The target is an MmcQ/YjbR family DNA-binding protein from a Chloroflexota bacterium.

Target sequence: MTDRSNGHGPSDLAAAVELAVAGLDDVERREAESAVEFARAGRVFAVVEGQSASYRLTPAVARAALGTPDTTPSQRGSDWVTFRPLTLDRFALDRAIAWLESAWRKAAT

Starting minibinder: SEIFEKIFEIFYPLFFSLFDEERKEAEKNGKDPSKLFKFFIRELEKFEEAYEKGDESLLEKFFKFFEKI

In silico complex, binder last:
């Protein structure tokens, strides 16, 4: 597989989230077989799995996110939004990073 | 929460539309559009917090931001 859409290596989205996480304080990274979880103070706030990222957001931010393309509610819980962009264009990247930072802020105690 | 959802139904289409216009203008002028979306999300968080706390000064700030866009 030379293309990143469904391979075993990190997706462009996963790479973007990992890079953005490196700029955030107090993040615990937990790698599992199919997913990478990011936690703050023991609270998982973002999960990257394959070509998707899921974020734990406040009700208002989650509602706004679900009004944008390539988002769905998540089975992880009520305030979780899953983002699976078909193309990681500038708007998709902006959303991925902004939601990561928002989720990180929500995870503060 | 029901009141917040009604406010969001009224404002959400306007928020998304106004943000998209501001993003396109920033790109046209060579500005970094990523700051605009992050700013929007930060303001939405502040609005939500102000609403939950009943803090009218913060709510007024959010509405002024919206009028500016």
């Amino acid at each position: 597989m030379t293309d990143r859409s469904n391979g075993h290596g990190p997706s462009d989205l996963a790479a973007a989230v990992e890079l953005a996480v490196a700029g955030l304080d107090d993040v615990e990274r937990r790698e599992a077989e199919s997913a990478v979880e990011f936690a703050r103070a023991g609270r998982v706030f973002a999960v990257v799995e394959g070509q998707s990222a899921s974020y734990r957001l406040t009700p208002a931010v989650a509602r706004a996110a679900l009004g944008t393309p390539d988002t769905t509610p998540s089975q992880r819980g009520s305030d979780w939004v899953t983002f699976r962009p078909l193309t990681l264009d500038r708007f998709a990247l902006d959303r991925a990073i902004a939601w990561l930072e928002s989720a990180w802020r929500k995870a503060a105690t | 929460s029901e009141i917040f959802e009604k406010i969001f139904e009224i404002f959400y289409p306007l928020f998304f539309s106004l943000f998209d216009e501001e993003r396109k203008e920033a790109e046209k002028n060579g500005k970094d559009p990523s700051k605009l979306f992050k700013f929007f999300i930060r303001e939405l968080e502040k609005f939500e917090e102000a609403y939950e706390k009943g803090d009218e000064s913060l709510l007024e700030k959010f509405f002024k931001f919206f009028e500016k866009i």

All structures and binding outcomes here are computational predictions, and none has been measured.

## Step 1

With E5Y + P33M, the binder's predicted affinity is essentially unchanged, and the starting design remains the parent. In helix 1, E5 gives up a salt bridge to target R63, and the tyrosine rests against target P59 instead. In helix 3, P33 lies against target R90, whereas methionine only grazes target D94. Neither original contact appears indispensable.

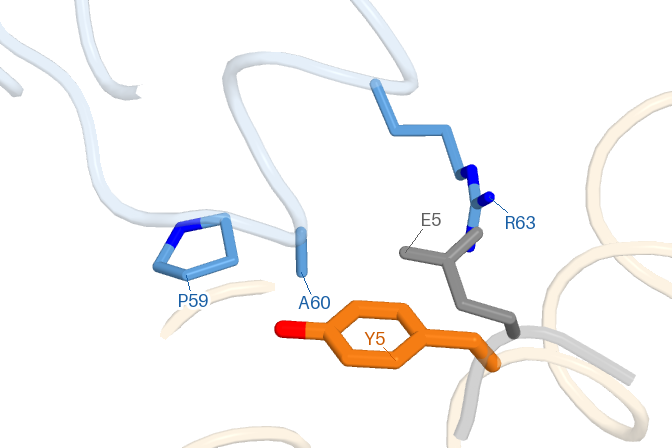
E5Y beside target P59, A60 and R63, with the old side chain gray, the new one orange and target residues blue. Each close-up shows one of several predicted models, with close polar atoms joined by dashes; the text goes by what most predictions agree on, which may be fewer bonds.

## Step 2

D32Q + P33D + E45S is predicted to bind far more weakly and is discarded. In the parent, D32 and P33 lie by target R90, while E45 hydrogen-bonds to target S102 and pairs with target R105. Serine has neither the reach nor the charge of glutamate, a plausible cause, but the variant cannot be placed reliably and the other substitutions may contribute.

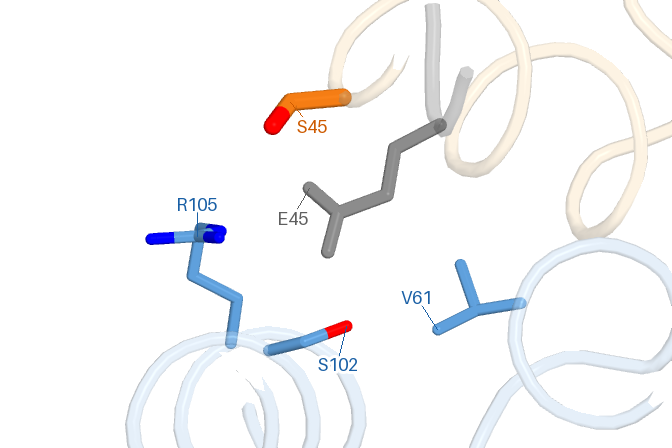
E45S laid onto the parent's pose, with target V61, S102 and R105.

## Step 3

F4I + F16L is level with the parent by the score and is not kept. Position 4 shifts its contact from target A60 to P59, and position 16 loses a marginal touch on target T68. At this stage, both helix 1 sites seem to accept an aliphatic side chain in place of a ring.

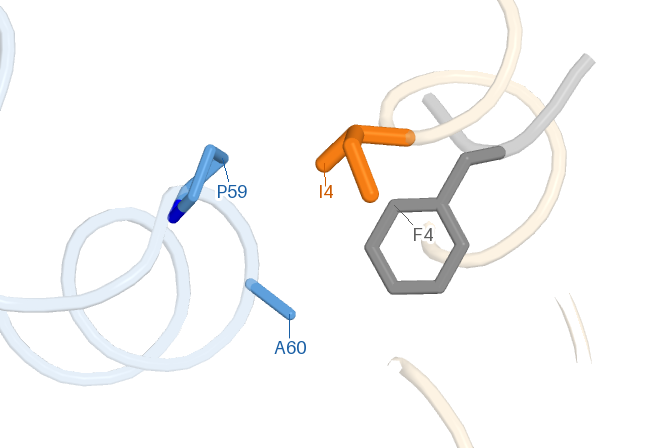
F4I with target P59 and A60.

## Step 4

Predicted affinity increases with E27D + K38R + E48D, which becomes the parent. In helix 2, D27 forms a salt bridge with target R90, which glutamate hardly reaches, and meets target F91. In helix 3, R38 keeps the lysine's pairing with target E101 and adds target D94, as its broad guanidinium group allows, though it leaves target I97.

Binder D48 preserves the hydrogen bonds to target T58 and the A60 backbone while also touching target P59. Better charge pairing and a closer fit may both help, but no single substitution can be credited.

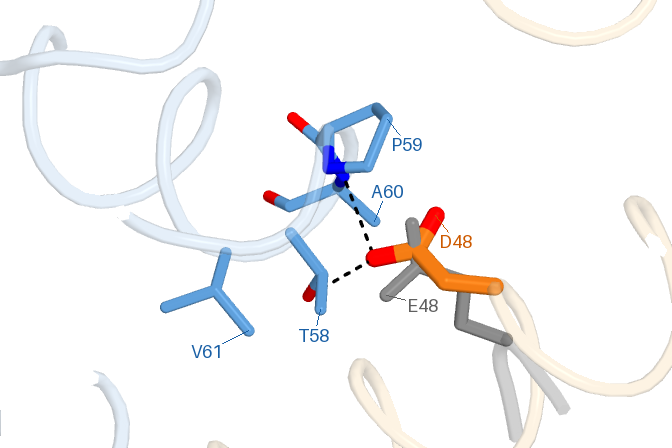
E48D among target T58, P59, A60 and V61.

## Step 5

G30F + P33Y is predicted to bind more tightly, and both substitutions are carried forward. Glycine at binder position 30 makes no lasting contact, whereas phenylalanine lies against target R90, F91 and D94. Binder A26 also reaches F91. Position 33 loses the proline's contact with that residue and gains no stable replacement, so the surface covered by F30 is the likelier explanation, although it is not tested alone.

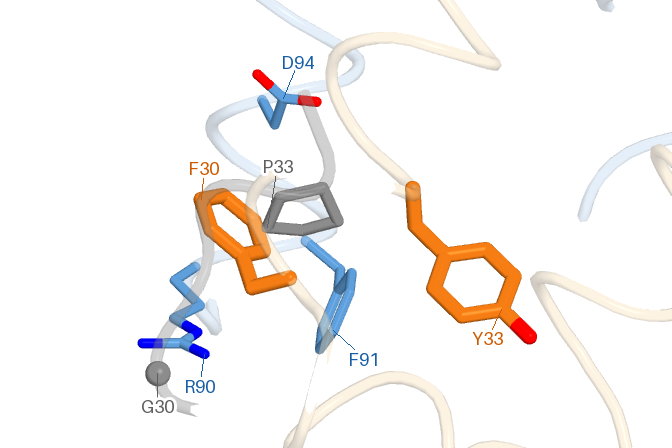
G30F + P33Y near target R90, F91 and D94, with the old binder laid onto the new pose.

## Step 6

F8L + A26G makes little difference to predicted affinity, and the parent stands. Binder F8 spans target A60, R63 and A64, while leucine retains only R63. Removing the methyl group at position 26 leaves a faint contact with target F91. Binder Y12 gains contact with target A64, which may offset these losses.

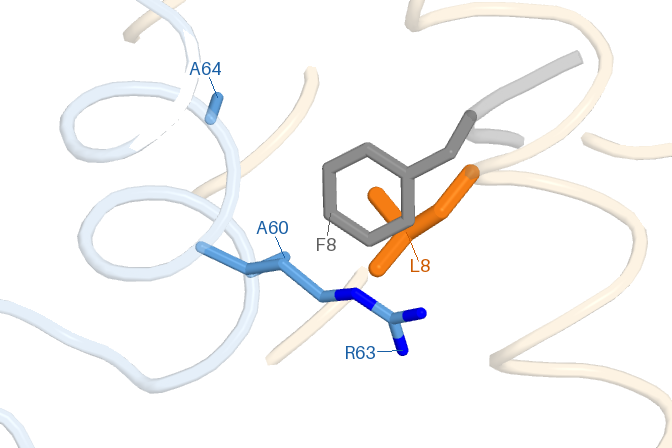
F8L with target A60, R63 and A64.

## Step 7

F15S + F19Y is predicted to bind about as tightly as the parent and is set aside. Binder F15 contacts target A64, and F19 sits against target T68, P69 and R95. Neither replacement engages the target consistently. The contacts do not explain why so visible a loss costs so little.

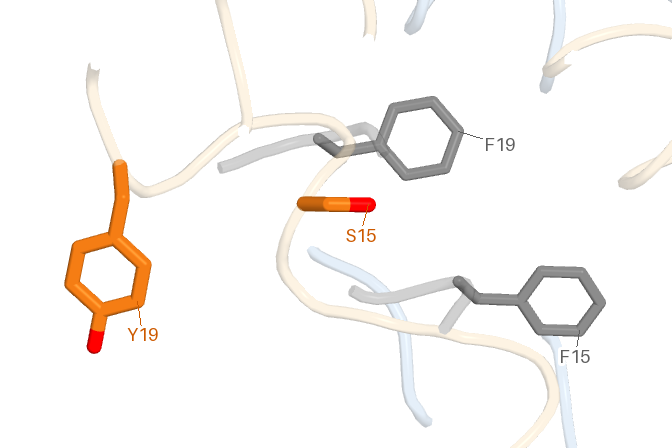
F15S + F19Y, with the old binder laid onto the new pose and no target residue near enough to draw.

## Step 8

Predicted affinity decreases with R23I + D48T, so neither is retained. Isoleucine keeps binder R23's contact with target F91 but cannot replace its salt bridge to target D89. Threonine at position 48 still touches target T58, yet the hydrogen bonds to that residue and the A60 backbone disappear. Both sites give up polar interactions, and either could account for the decline.

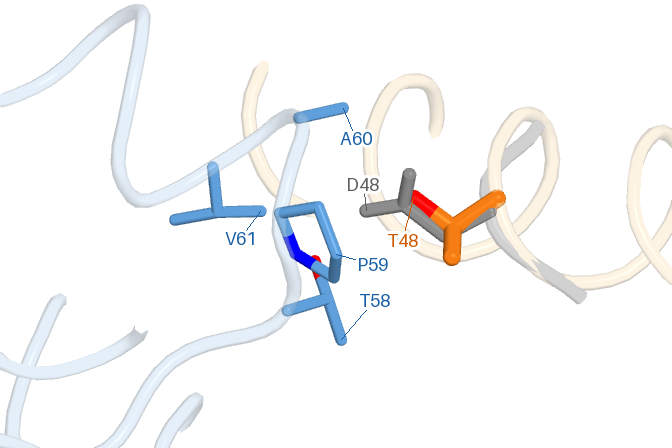
D48T with target T58, P59, A60 and V61.

## Step 9

Y12V + A26G is comparable to the parent by the score and does not replace it. Valine loses the tyrosine's packing and backbone hydrogen bond at target G67. Binder G26 withdraws from target F91 as binder E22 comes into contact with it. The salt bridge from binder R23 to target D89 also vanishes without evident cost, hinting that D48T is the more damaging substitution in step 8.

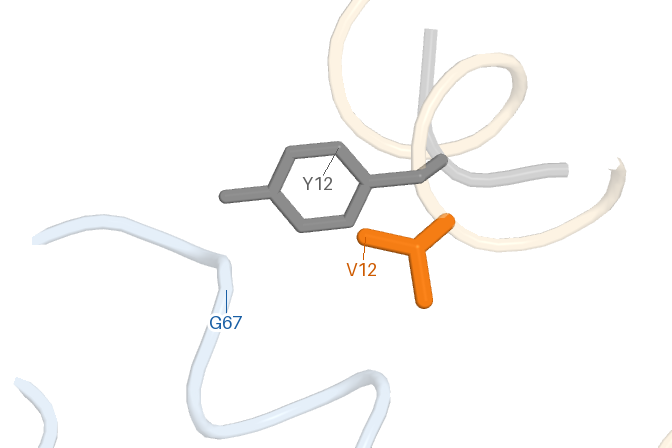
Y12V beside target G67.

## Step 10

E45L + D48F is greatly inferior by the score and is rejected. The parent's E45 engages target S102 and R105, and its D48 hydrogen-bonds to target T58 and the A60 backbone. Hydrocarbon side chains can make none of these polar bonds. No dependable pose emerges, so the importance of the carboxylates is inferred from the parent's structure.

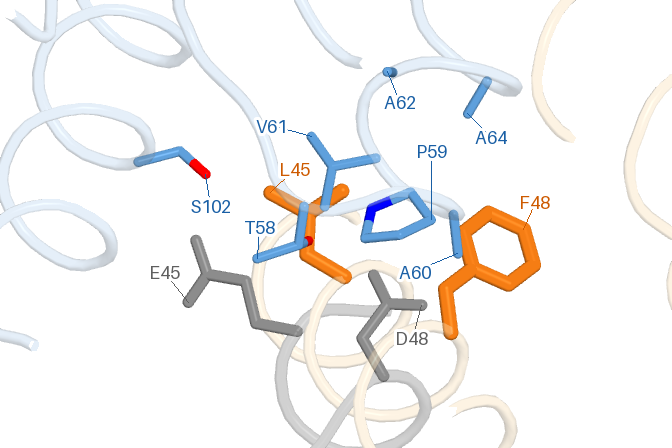
E45L + D48F laid onto the parent's pose, with target T58, P59, A60, V61, A62, A64 and S102.

## Step 11

With F19L + R38Y + L44Q, predicted affinity decreases sharply, and the parent is kept. The variant's placement is uncertain, but tyrosine cannot reproduce R38's salt bridges to target D94 and E101, and glutamine puts a polar amide where L44 meets nonpolar target A60 and V61. These seem likelier causes than F19L, since step 7 tolerates losing the contacts of F19.

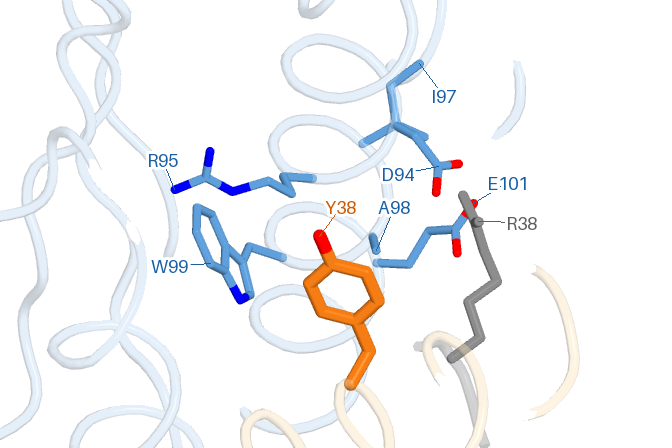
R38Y laid onto the parent's pose, with target D94, R95, I97, A98, W99 and E101.

## Step 12

F8Y + R42E leaves predicted affinity about the same and is not adopted. Binder Y8 hydrogen-bonds to the backbone of target R63 but no longer covers A60 and A64. At position 42, glutamate turns a like-charge approach to target R105 into a salt bridge. Meanwhile, binder E5 loses its pairing with target R63, so gains and losses may cancel.

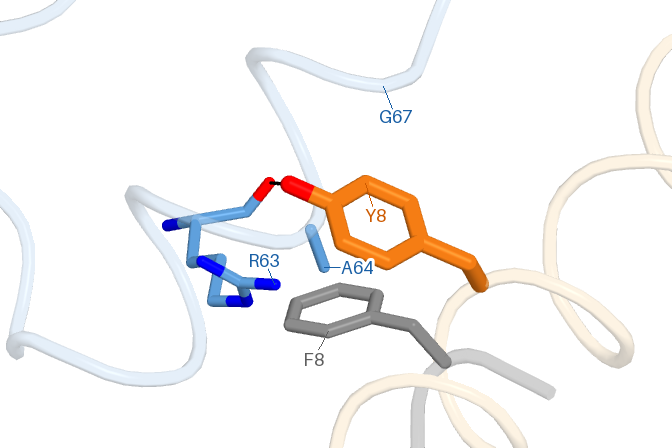
F8Y near target R63, A64 and G67, with the old binder laid onto the new pose.

## Step 13

F15M + F30Q + D48L is predicted to bind more weakly and is dropped. Methionine loses the contact with target A64, and glutamine leaves the patch formed by target R90, F91 and D94. Leucine merely brushes target A60, without the aspartate's hydrogen bonds. Because step 7 tolerates serine at position 15, the losses at 30 and 48 are the stronger suspects.

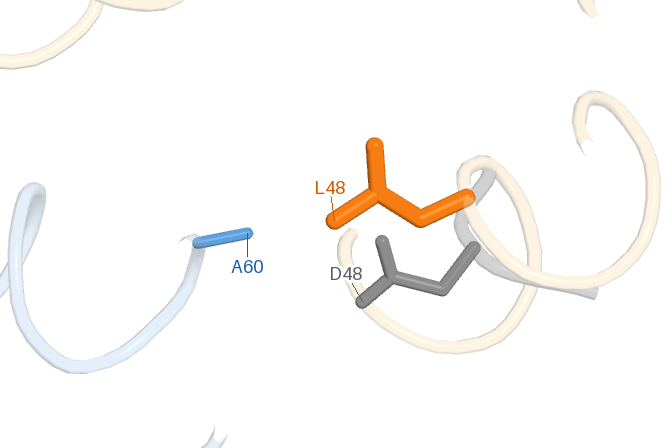
D48L beside target A60, with the old binder laid onto the new pose.

## Step 14

F4Y + F8L is superior by the score and becomes the parent. Binder F4 rests on target P59, whereas tyrosine hydrogen-bonds to the backbone of target A60. The smaller L8 retains only its A60 contact. Binder Y12 shifts away from target G67 to lie against R63 and A64, and it too bonds to the A60 backbone.

Leucine may make room for this rearrangement. F8L brings no gain alongside A26G in step 6, which points toward Y4 or the combination without isolating either.

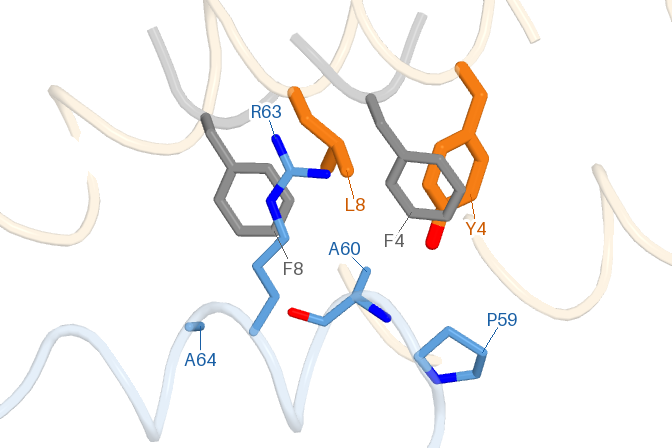
F4Y + F8L with target P59, A60, R63 and A64.

## Step 15

F30E + F37V is predicted to bind much more weakly and is not carried forward. Glutamate loses the ring's contacts with target R90, F91 and D94. Binder F37 lies against target R95, A98 and W99, while the shorter valine only skims R95 and A98. This target helix appears to need large nonpolar partners, though the cost cannot be divided between the substitutions.

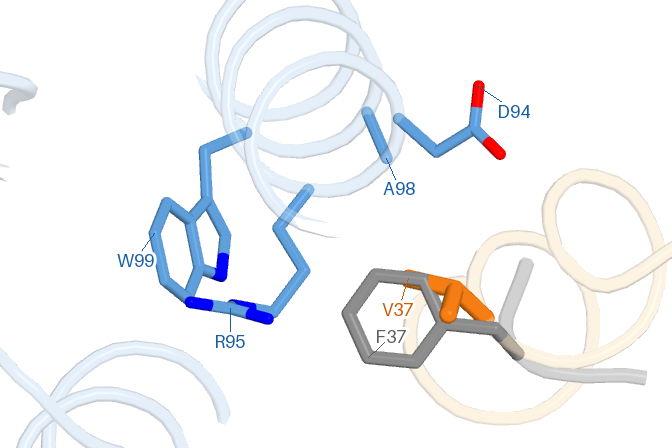
F37V with target D94, R95, A98 and W99.

## Step 16

Predicted affinity decreases with E9K + R42V, leaving the parent in place. Valine removes the like charge near target R105, but also most of the contact there. Position 9 has no stable target contact in either form, yet binder Y4 and Y12 lose their hydrogen bonds to target A60. The charge reversal may disturb helix 1 indirectly, or the reduced packing at 42 may matter.

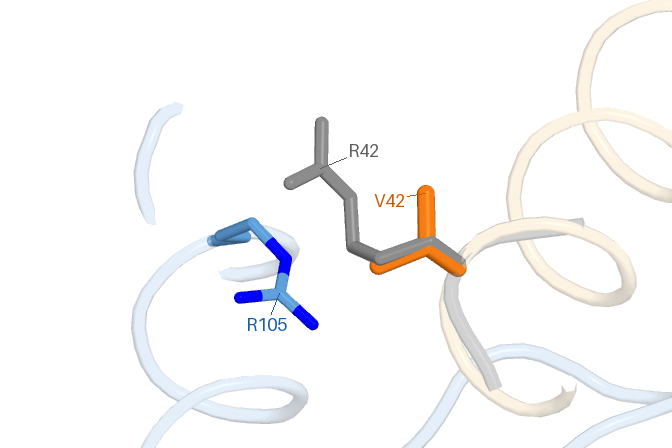
R42V beside target R105.

## Step 17

Y12I + L44F is inferior by the score and is discarded. Isoleucine still touches target R63 but loses the A64 contact and the hydrogen bond to the A60 backbone. Binder F44 keeps the leucine's contacts with target A60 and V61 and extends to A64, so wider contact does not ensure a gain. The ring may crowd this site, or Y12 may matter more in its present arrangement than in step 9.

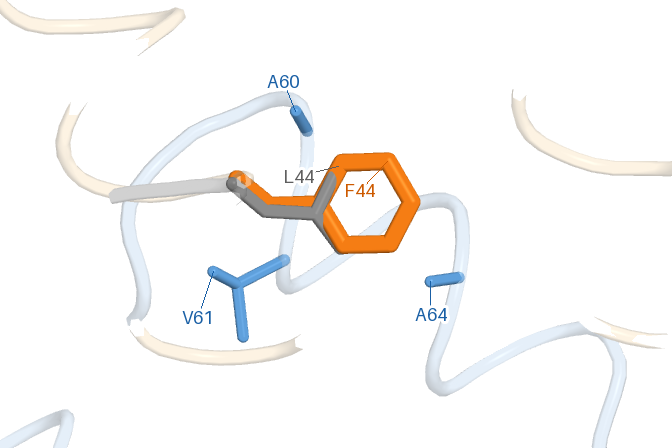
L44F with target A60, V61 and A64.

## Step 18

E9K + E22Q + E49D is predicted to bind more weakly and is not kept. These binder positions, in helix 1, a loop and helix 3 respectively, make no persistent target contact before or after substitution. Binder E45 loses some packing against target S102, but the contacts offer no clear explanation. E9K also appears in step 16, which casts suspicion on it without establishing a cause.

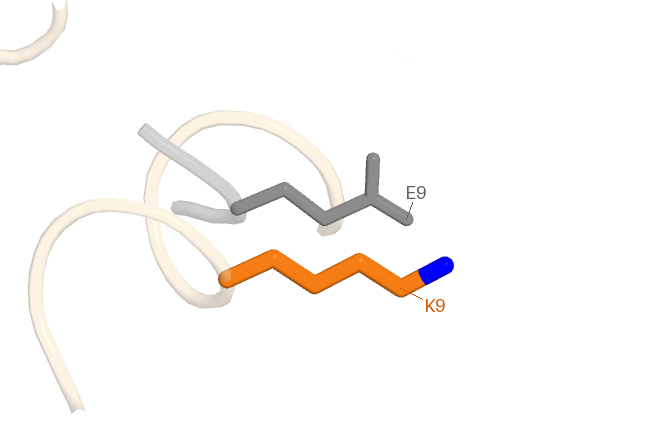
E9K, with no target residue near enough to draw.

## The resulting design

The best design overall is the one from step 14, predicted to bind far more tightly than the start. It carries F4Y + F8L + E27D + G30F + P33Y + K38R + E48D.

Final sequence: SEIYEKILEIFYPLFFSLFDEERKEADKNFKDYSKLFRFFIRELEKFDEAYEKGDESLLEKFFKFFEKI

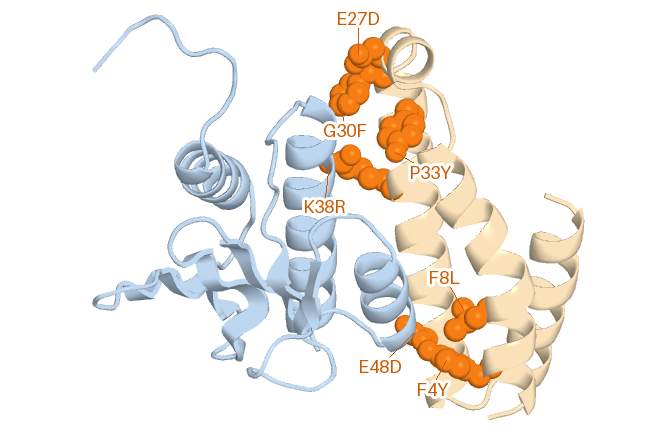
The final complex, with the target pale blue, the binder pale orange and side chains that differ from the start as orange spheres.

The predictions favor a binder whose helix 3 combines nonpolar packing with well-placed charges. Aromatic F30 and F37 cover the target helix from R90 to W99, while aliphatic I41 and L44 meet target V61. Arginine at 38 pairs with target D94 and E101, and glutamate at 45 engages target S102 and R105. Position 48 suits a carboxylate that can hydrogen-bond to target T58 and the A60 backbone.

In helix 1, the favored arrangement has tyrosines at 4 and 12 bonding to the target A60 backbone, with leucine at 8 between them. Binder positions 5, 15, 16 and 19 appear more permissive in the parents where they are varied.

The predictions argue against removing the carboxylates at 45 and 48, replacing the rings at 30 and 37, or disturbing R38 and L44. They also suggest caution with lysine at 9, despite its lack of target contact. Each of these preferences is inferred from substitutions made in combination.